# Substitutions in a nanobody designed against a clostridial DUF4258 protein

The target is a DUF4258 domain-containing protein from Clostridia.

Target sequence: MNNEFLKRLKQCLEDGKWRITNHAMKRCDERGIDISDIIEYLPKCEIIETYPKDSRRASCLVLVKDAKKRPIHVVCAFDSEEHTIIVTVYRPTERKWIDERTRRVFDE

Starting nanobody, numbered sequentially along the chain: EVQLVESGGGQVETGGSLRLSCQASGSVSDIILTAWFRQRPGKEREFVATINNKNGKTTYGSSVKGRFTISRDNAKSTVYLQMNSLKPEDTAVYYCYAFGRFGGSWGQGTQVTVSS

This is the structural model for those sequences.
């Protein structure tokens, strides 16, 4: 884990320096996630999981609360121009999560 | 359902100004929020600015704050983006996005080119 990488990524989110994929915009529409809540509350996010480069690029999962304090999970990556890229969004479900930040552990 | 048409793009020199328009039609009373995004070649769409249809609250990305102003003319169902002090890095296709009870809707985009 690179603490400077995560710090820069969080700073971009706090500064509103982010881009969004078409996939993530589609997920907002499909899942009833208001992009205005992302815009307003992303600067106050909490990083709850990190995903090192076991794929194309390092990313993290951040927790955002909407205006009604409901949790939204946002997958973020960092691009080479020091912008955060929002890759996907979803609301945590009880099937996969014990609470808004704790993933259920399954043996397979 | 809502249809959005952007206009006002074009070519301008560094330091210049442009005003983009986003005219909405259809179920315009259902719009909760209107936003501008931009897409530079080879990049994902970048958040630029938003205006809340209910309370008029505006939010800006840090790269445009202080230079761009989003506003709304309710009578014309039109949202504007006033772009001042333009730089070559502002070159992009600018997209209008509206969110409401209908979900999200994008316009087709308008090209802005800032020459040095």
């Amino acid at each position: 884990m690179n603490n400077e990488f995560l710090k820069r990524l969080k700073q971009c989110l706090e500064d509103g320096k982010w881009r969004i994929t078409n996939h993530a915009m589609k997920r907002c529409d499909e899942r009833g996630i208001d992009i205005s809540d992302i815009i307003e509350y992303l600067p106050k996010c909490e990083i709850i999981e990190t995903y090192p480069k076991d794929s194309r690029r390092a990313s993290c999962l951040v927790l955002v609360k909407d205006a009604k304090k409901r949790p939204i999970h946002v997958v973020c990556a960092f691009d080479s121009e020091e912008h955060t890229i929002i890759v996907t969004v979803y609301r945590p479900t009880e099937r996969k999560w014990i609470d808004e930040r704790t993933r259920r552990v399954f043996d397979e | 359902e809502v249809q959005l048409v952007e206009s006002g793009g074009g070519q301008v020199e560094t330091g210049g100004s442009l005003r983009l328009s986003c005219q909405a039609s259809g179920s315009v009373s259902d719009i909760i929020l209107t936003a501008w995004f931009r897409q530079r070649p080879g990049k994902e769409r970048e958040f630029v600015a938003t205006i809340n249809n209910k309370n008029g609250k505006t939010t800006y990305g840090s790269s445009v704050k202080g230079r761009f102003t989003i506003s709304r003319d309710n009578a014309k169902s039109t949202v504007y983006l006033q772009m001042n002090s333009l730089k070559p890095e502002d070159t992009a296709v600018y997209y209008c996005y509206a969110f409401g009870r209908f979900g999200g809707s994008w316009g087709q985009g308008t090209q802005v080119t800032v020459s040095s």

All structures and outcomes here are computed predictions rather than measurements, and real binding may differ.

## 1. Phe99→Glu

With Phe99→Glu in the nanobody's CDR3, the modelled interaction gets stronger than in the starting design. The phenylalanine simply rests against target Asp34. Glutamate keeps that contact and adds hydrogen bonds to the backbone of target Ile35 and Ser36, as well as to the Ser36 side chain. A carboxylate is a good acceptor for backbone amides and hydroxyls, which probably outweighs the cost of sitting near the negative Asp34. Elsewhere, binder Gly104 loses its backbone hydrogen bond to target Asp29. This variant becomes the reference.

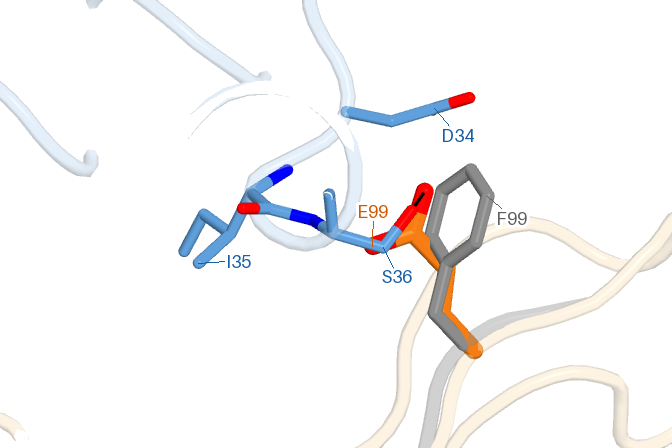
Phe99→Glu, with the old binder laid onto the new pose, the old side chain in gray, the new one in orange and target Asp34, Ile35 and Ser36 in blue. In every panel, a dashed line is a polar contact in that particular model; the discussion ignores those that don't recur across predictions.

## 2. Thr50→Trp

Thr50→Trp, in CDR2, comes out far ahead of the reference in the prediction. Threonine reaches only target Ile39, whereas the indole spans Trp18, Ser36 and Ile39, bridging a strand and a helix of the target. Covering this largely hydrophobic patch is the likely source of the gain. Binder Leu33 and Phe37 give up their contacts with Ser36 and Ile39 respectively, while binder Glu46 gains a salt bridge to target Arg19. Trp50 joins Glu99 in the reference.

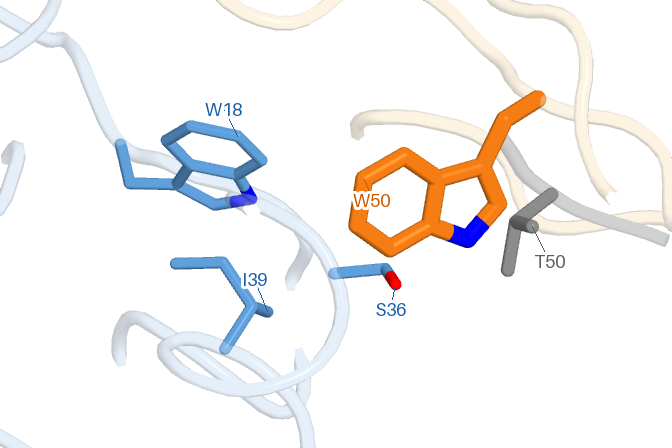
Thr50→Trp beside target Trp18, Ser36 and Ile39.

## 3. Gly103→Lys and Gly104→Arg

Gly103→Lys and Gly104→Arg are made together in CDR3, and the modelled interaction gets stronger. The glycines only graze the target, at Asp34 and Asp29 respectively. Lys103 finds no lasting partner, but Arg104 lies against target Gly32 and forms a salt bridge with Asp34. Binder Tyr97 also gains a hydrogen bond to the backbone of target Ile35.

The contacts point to the arginine, whose charge may ease the crowding of binder Glu99 and target Asp34, although this variant cannot separate the two substitutions. Both are carried into the reference.

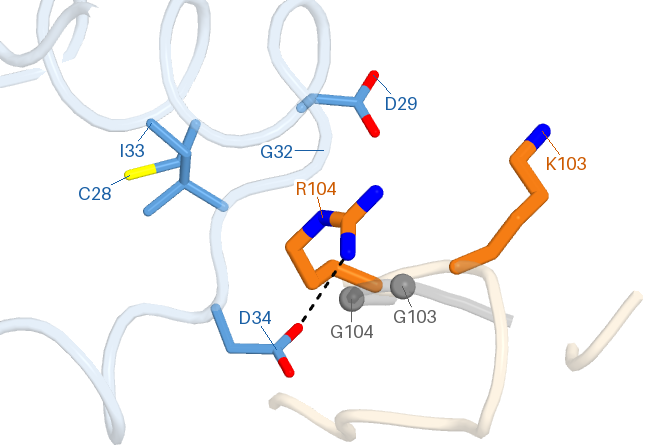
Gly103→Lys and Gly104→Arg with target Cys28, Asp29, Gly32, Ile33 and Asp34.

## 4. Tyr97→Asp

The CDR3 substitution Tyr97→Asp falls far behind in the prediction. Tyrosine both leans on target Ile35 and hydrogen-bonds to its backbone. The aspartate variant cannot be placed reliably, so there are no new contacts to read. A short, charged side chain is presumably a poor substitute for a ring beside isoleucine, and the reference keeps Tyr97.

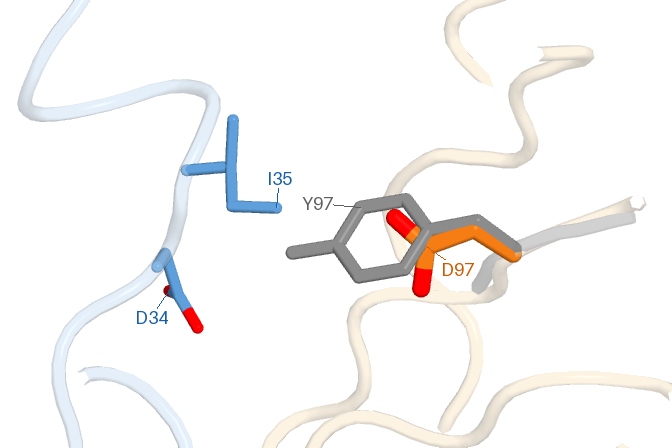
Tyr97→Asp, laid onto the reference pose, with target Asp34 and Ile35.

## 5. Glu99→Met

Glu99→Met makes the modelled interaction much weaker. Methionine still touches target Asp34 and removes the clash of charges, but the hydrogen bonds to Ile35 and Ser36 disappear. Binder Tyr97 loses its bond to the Ile35 backbone too. This suggests that the polar network is worth more than relief from the repulsion, and Glu99 stays.

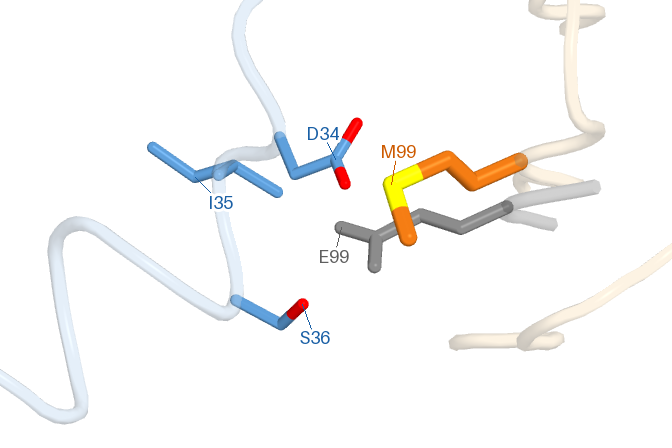
Glu99→Met next to target Asp34, Ile35 and Ser36.

## 6. Arg104→Ser

With Arg104→Ser, the design comes out far behind in the prediction. Serine only brushes target Asp29 and Asp34, replacing neither the salt bridge to Asp34 nor the contact with Gly32. Since binder Lys103 is still present, this variant shows that Arg104 matters in its own right, probably for its reach and its positive charge on an acidic surface. The arginine is retained.

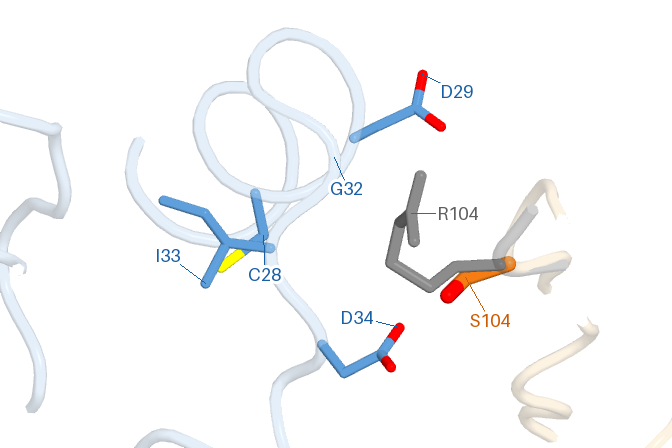
Arg104→Ser with target Cys28, Asp29, Gly32, Ile33 and Asp34.

## 7. Tyr97→His

The modelled interaction gets much weaker with Tyr97→His, leaving the reference unchanged. Where tyrosine gives a defined fit against target Ile35, histidine yields no dependable arrangement of the complex. It is aromatic and can form hydrogen bonds, but may be too short to cover the isoleucine and reach its backbone at once.

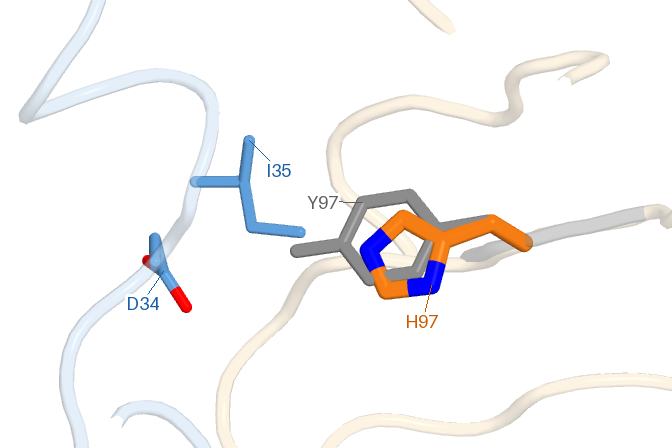
Tyr97→His, superposed on the reference pose, with target Asp34 and Ile35.

## 8. Tyr97→Lys

Tyr97→Lys ends up far behind the reference in the prediction and is dropped. A positive charge might seem suited to the neighbourhood of target Asp29 and Asp34, but the nanobody's placement becomes too uncertain to assign contacts. Tyrosine's actual partner is the uncharged Ile35, and a flexible lysine probably cannot reproduce what a rigid phenol offers there.

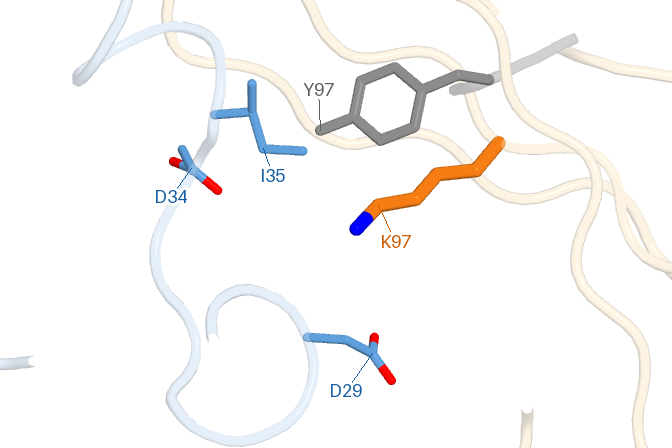
Tyr97→Lys with target Asp29, Asp34 and Ile35.

## 9. Trp50→Thr

Trp50→Thr restores the starting CDR2 residue, and the modelled interaction gets weaker. Threonine holds on to target Ile39 but lets go of Trp18 and Ser36. Binder Leu33 and Phe37 recover their earlier contacts with the target helix, apparently without making up the difference. Tryptophan thus keeps its advantage alongside the altered CDR3 and remains in the reference.

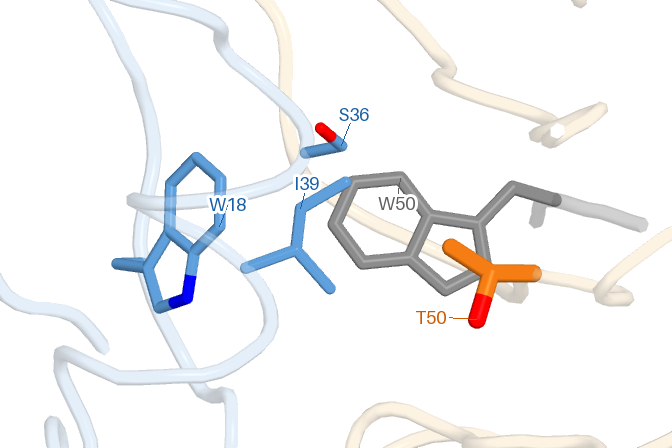
Trp50→Thr beside target Trp18, Ser36 and Ile39.

## 10. Glu99→Val

Glu99→Val leaves the design far behind in the prediction. Valine makes only glancing contact with target Asp34, and its short, nonpolar side chain cannot hydrogen-bond to Ile35 or Ser36. As with methionine, the bond from binder Tyr97 to the Ile35 backbone also goes, hinting that Glu99 helps seat its neighbour. The substitution is not kept.

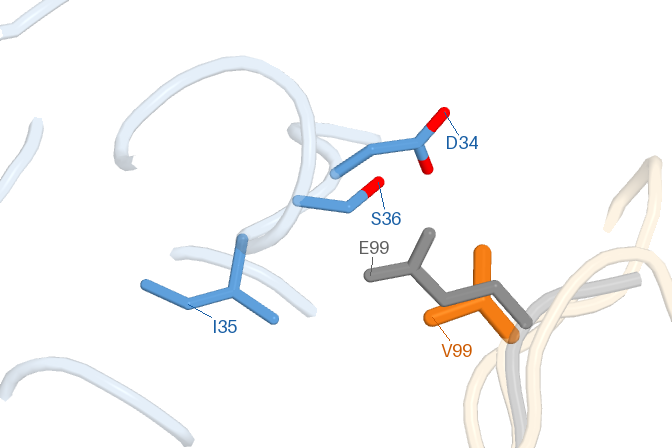
Glu99→Val next to target Asp34, Ile35 and Ser36.

## 11. Glu99→Pro and Arg104→Tyr

When Glu99→Pro is combined with Arg104→Tyr, the modelled interaction gets much weaker. Proline sits against target Asp34 without any of the glutamate's hydrogen bonds. Tyr104 makes no persistent contact, so the salt bridge to Asp34 is gone as well. Either loss could account for the result, and proline may also constrain the CDR3 backbone. Neither substitution is carried forward.

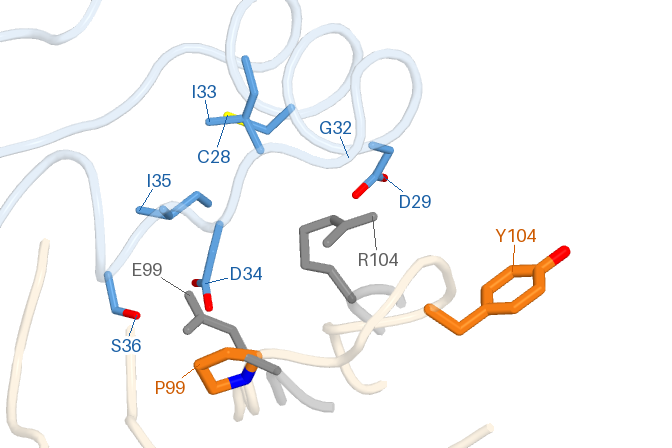
Glu99→Pro and Arg104→Tyr with target Cys28, Asp29 and Gly32 through Ser36.

## 12. Glu99→Lys and Arg104→Asp

Glu99→Lys with Arg104→Asp swaps the charges at these CDR3 positions and comes out far behind in the prediction. Lys99 touches target Asp34 and Ser36 and makes its own salt bridge to Asp34. However, the hydrogen bonds from position 99 to Ile35 and Ser36 are lost, and binder Asp104 now puts a negative charge near Asp34. A salt bridge to that aspartate seems insufficient in this setting, though the cost of each substitution is unresolved. The reference stands.

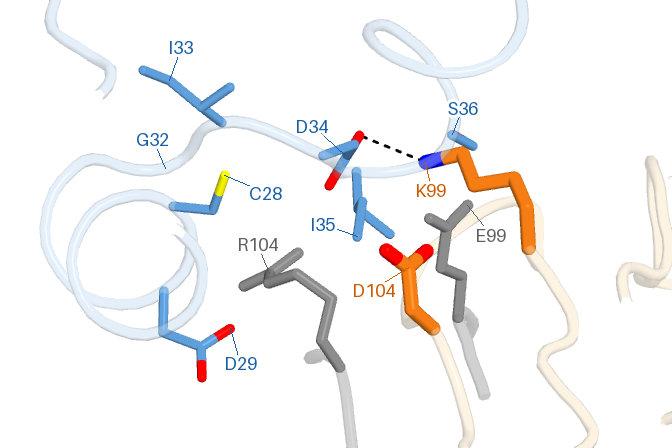
Glu99→Lys and Arg104→Asp with target Cys28, Asp29 and Gly32 through Ser36.

## 13. Trp50→Met

After Trp50→Met in CDR2, the modelled interaction is much weaker. Methionine preserves the contacts with target Ser36 and Ile39 but misses Trp18. Some framework contacts go too, including the salt bridge from binder Glu44 to target Arg57. Hydrophobic character alone appears not to replace the broad, flat indole, so Trp50 is kept.

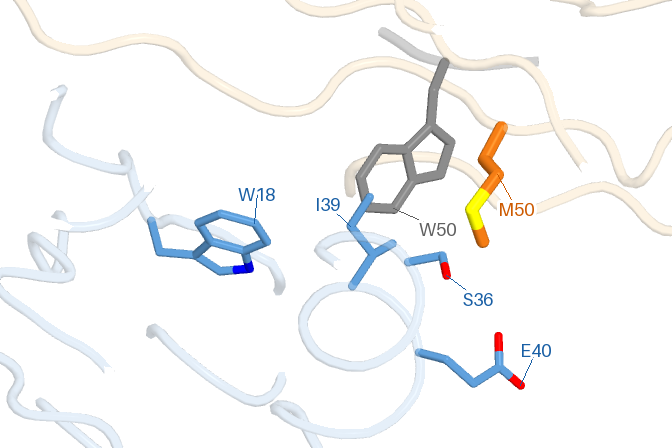
Trp50→Met beside target Trp18, Ser36, Ile39 and Glu40.

## 14. Trp50→Tyr

Trp50→Tyr, an exchange of one aromatic for another, lands far behind in the prediction and is set aside. Tyrosine touches target Ile39 and adds a hydrogen bond to Glu40, but loses Trp18 and Ser36. Like threonine and methionine, it fails to engage Trp18, which may be their shared weakness. The contacts do not clearly explain why the small threonine costs less than the other two.

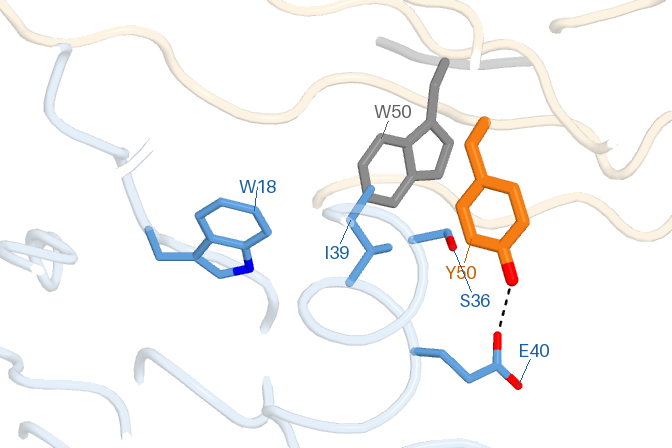
Trp50→Tyr beside target Trp18, Ser36, Ile39 and Glu40.

## 15. Tyr97→Leu

Tyr97→Leu gives a much weaker modelled interaction, and the reference is unchanged. Leucine could in principle pack with target Ile35, but has no side-chain group to bond with its backbone. No trustworthy binding geometry emerges, as with aspartate, histidine and lysine. The likeliest reading is that this site needs tyrosine's ring, length and hydroxyl in combination, though no variant removes the hydroxyl alone.

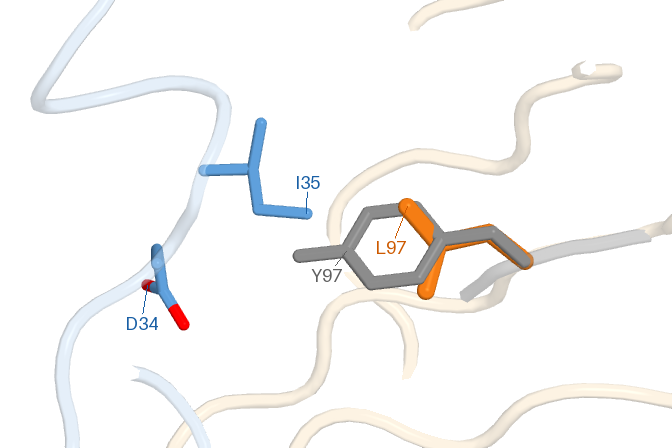
Tyr97→Leu, laid onto the reference pose, with target Asp34 and Ile35.

## 16. Trp50→Thr and Glu99→Phe

Trp50→Thr and Glu99→Phe return both positions to their starting residues, and the variant comes out far behind in the prediction. Thr50 reaches only target Ile39, while Phe99 lies against Asp34 and Ser36 without hydrogen bonding. Salt bridges from the binder's framework residues Arg40, Glu44 and Glu46 are also lost. The setback is larger than for Trp50→Thr alone, consistent with a separate contribution from Glu99. Neither reversion is adopted.

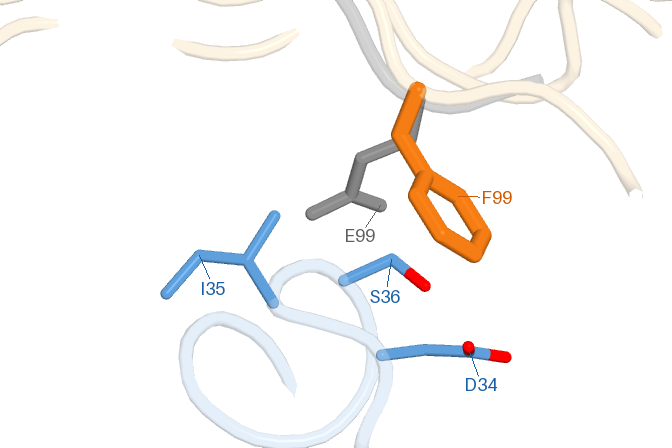
The Glu99→Phe substitution with target Asp34, Ile35 and Ser36.

## 17. Glu99→Tyr

With Glu99→Tyr, the modelled interaction gets much weaker. The ring meets target Asp34, but its hydroxyl takes over none of the hydrogen bonds to Ile35 and Ser36, and binder Tyr97 loses its bond to the Ile35 backbone. A polar tip is apparently of little use without the geometry and charge of the carboxylate. Glu99 remains.

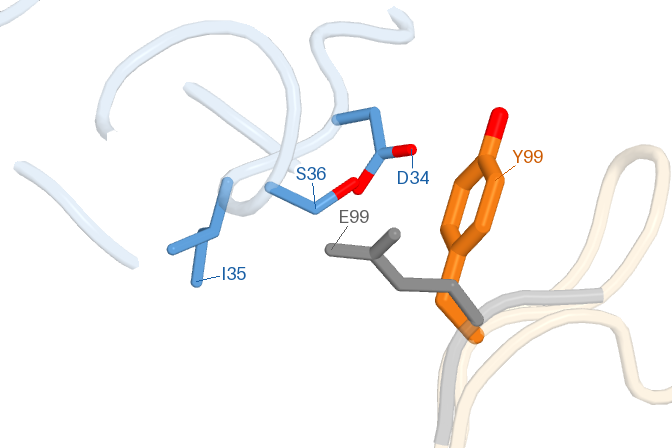
Glu99→Tyr next to target Asp34, Ile35 and Ser36.

## The best design and what the target wants

The best design is variant 3, which carries Thr50→Trp, Phe99→Glu, Gly103→Lys and Gly104→Arg. It comes out far ahead of the starting nanobody in the prediction, with a confidently modelled interface.

Final sequence: EVQLVESGGGQVETGGSLRLSCQASGSVSDIILTAWFRQRPGKEREFVAWINNKNGKTTYGSSVKGRFTISRDNAKSTVYLQMNSLKPEDTAVYYCYAEGRFKRSWGQGTQVTVSS

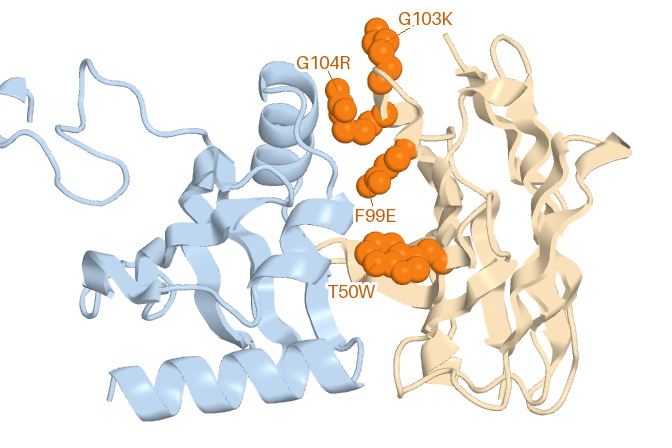
The whole final complex, with the target in pale blue, the binder in pale orange and the side chains that differ from the start as orange spheres.

Much of the predicted interface comes from the nanobody's framework, which these variants leave untested. Binder Arg45 and Phe47 pair backbone to backbone with target strand residues Ile20 and Trp18, and binder Ser62 does likewise with Asp15. Salt bridges link binder Arg40 and Lys43 to target Glu81, binder Glu44 to Arg57, and binder Glu46 to Arg19. Binder Phe37 adds packing against target Trp18, and binder Trp106 against Met25 and Ile35.

On that base, the predictions favor tryptophan at binder position 50, broad enough to cover target Trp18, Ser36 and Ile39 together. In CDR3 they favor tyrosine at 97 to engage target Ile35 and its backbone, glutamate at 99 to hydrogen-bond with Ile35 and Ser36, and a long, positive arginine at 104 to pair with Asp34. Lys103 has no demonstrated role of its own.

They disfavor smaller side chains at 50, any of the tested replacements for Tyr97, and loss of the arginine at 104. They also argue against removing Glu99 merely because it sits near an aspartate, since its hydrogen bonds to the target appear to more than pay for that repulsion.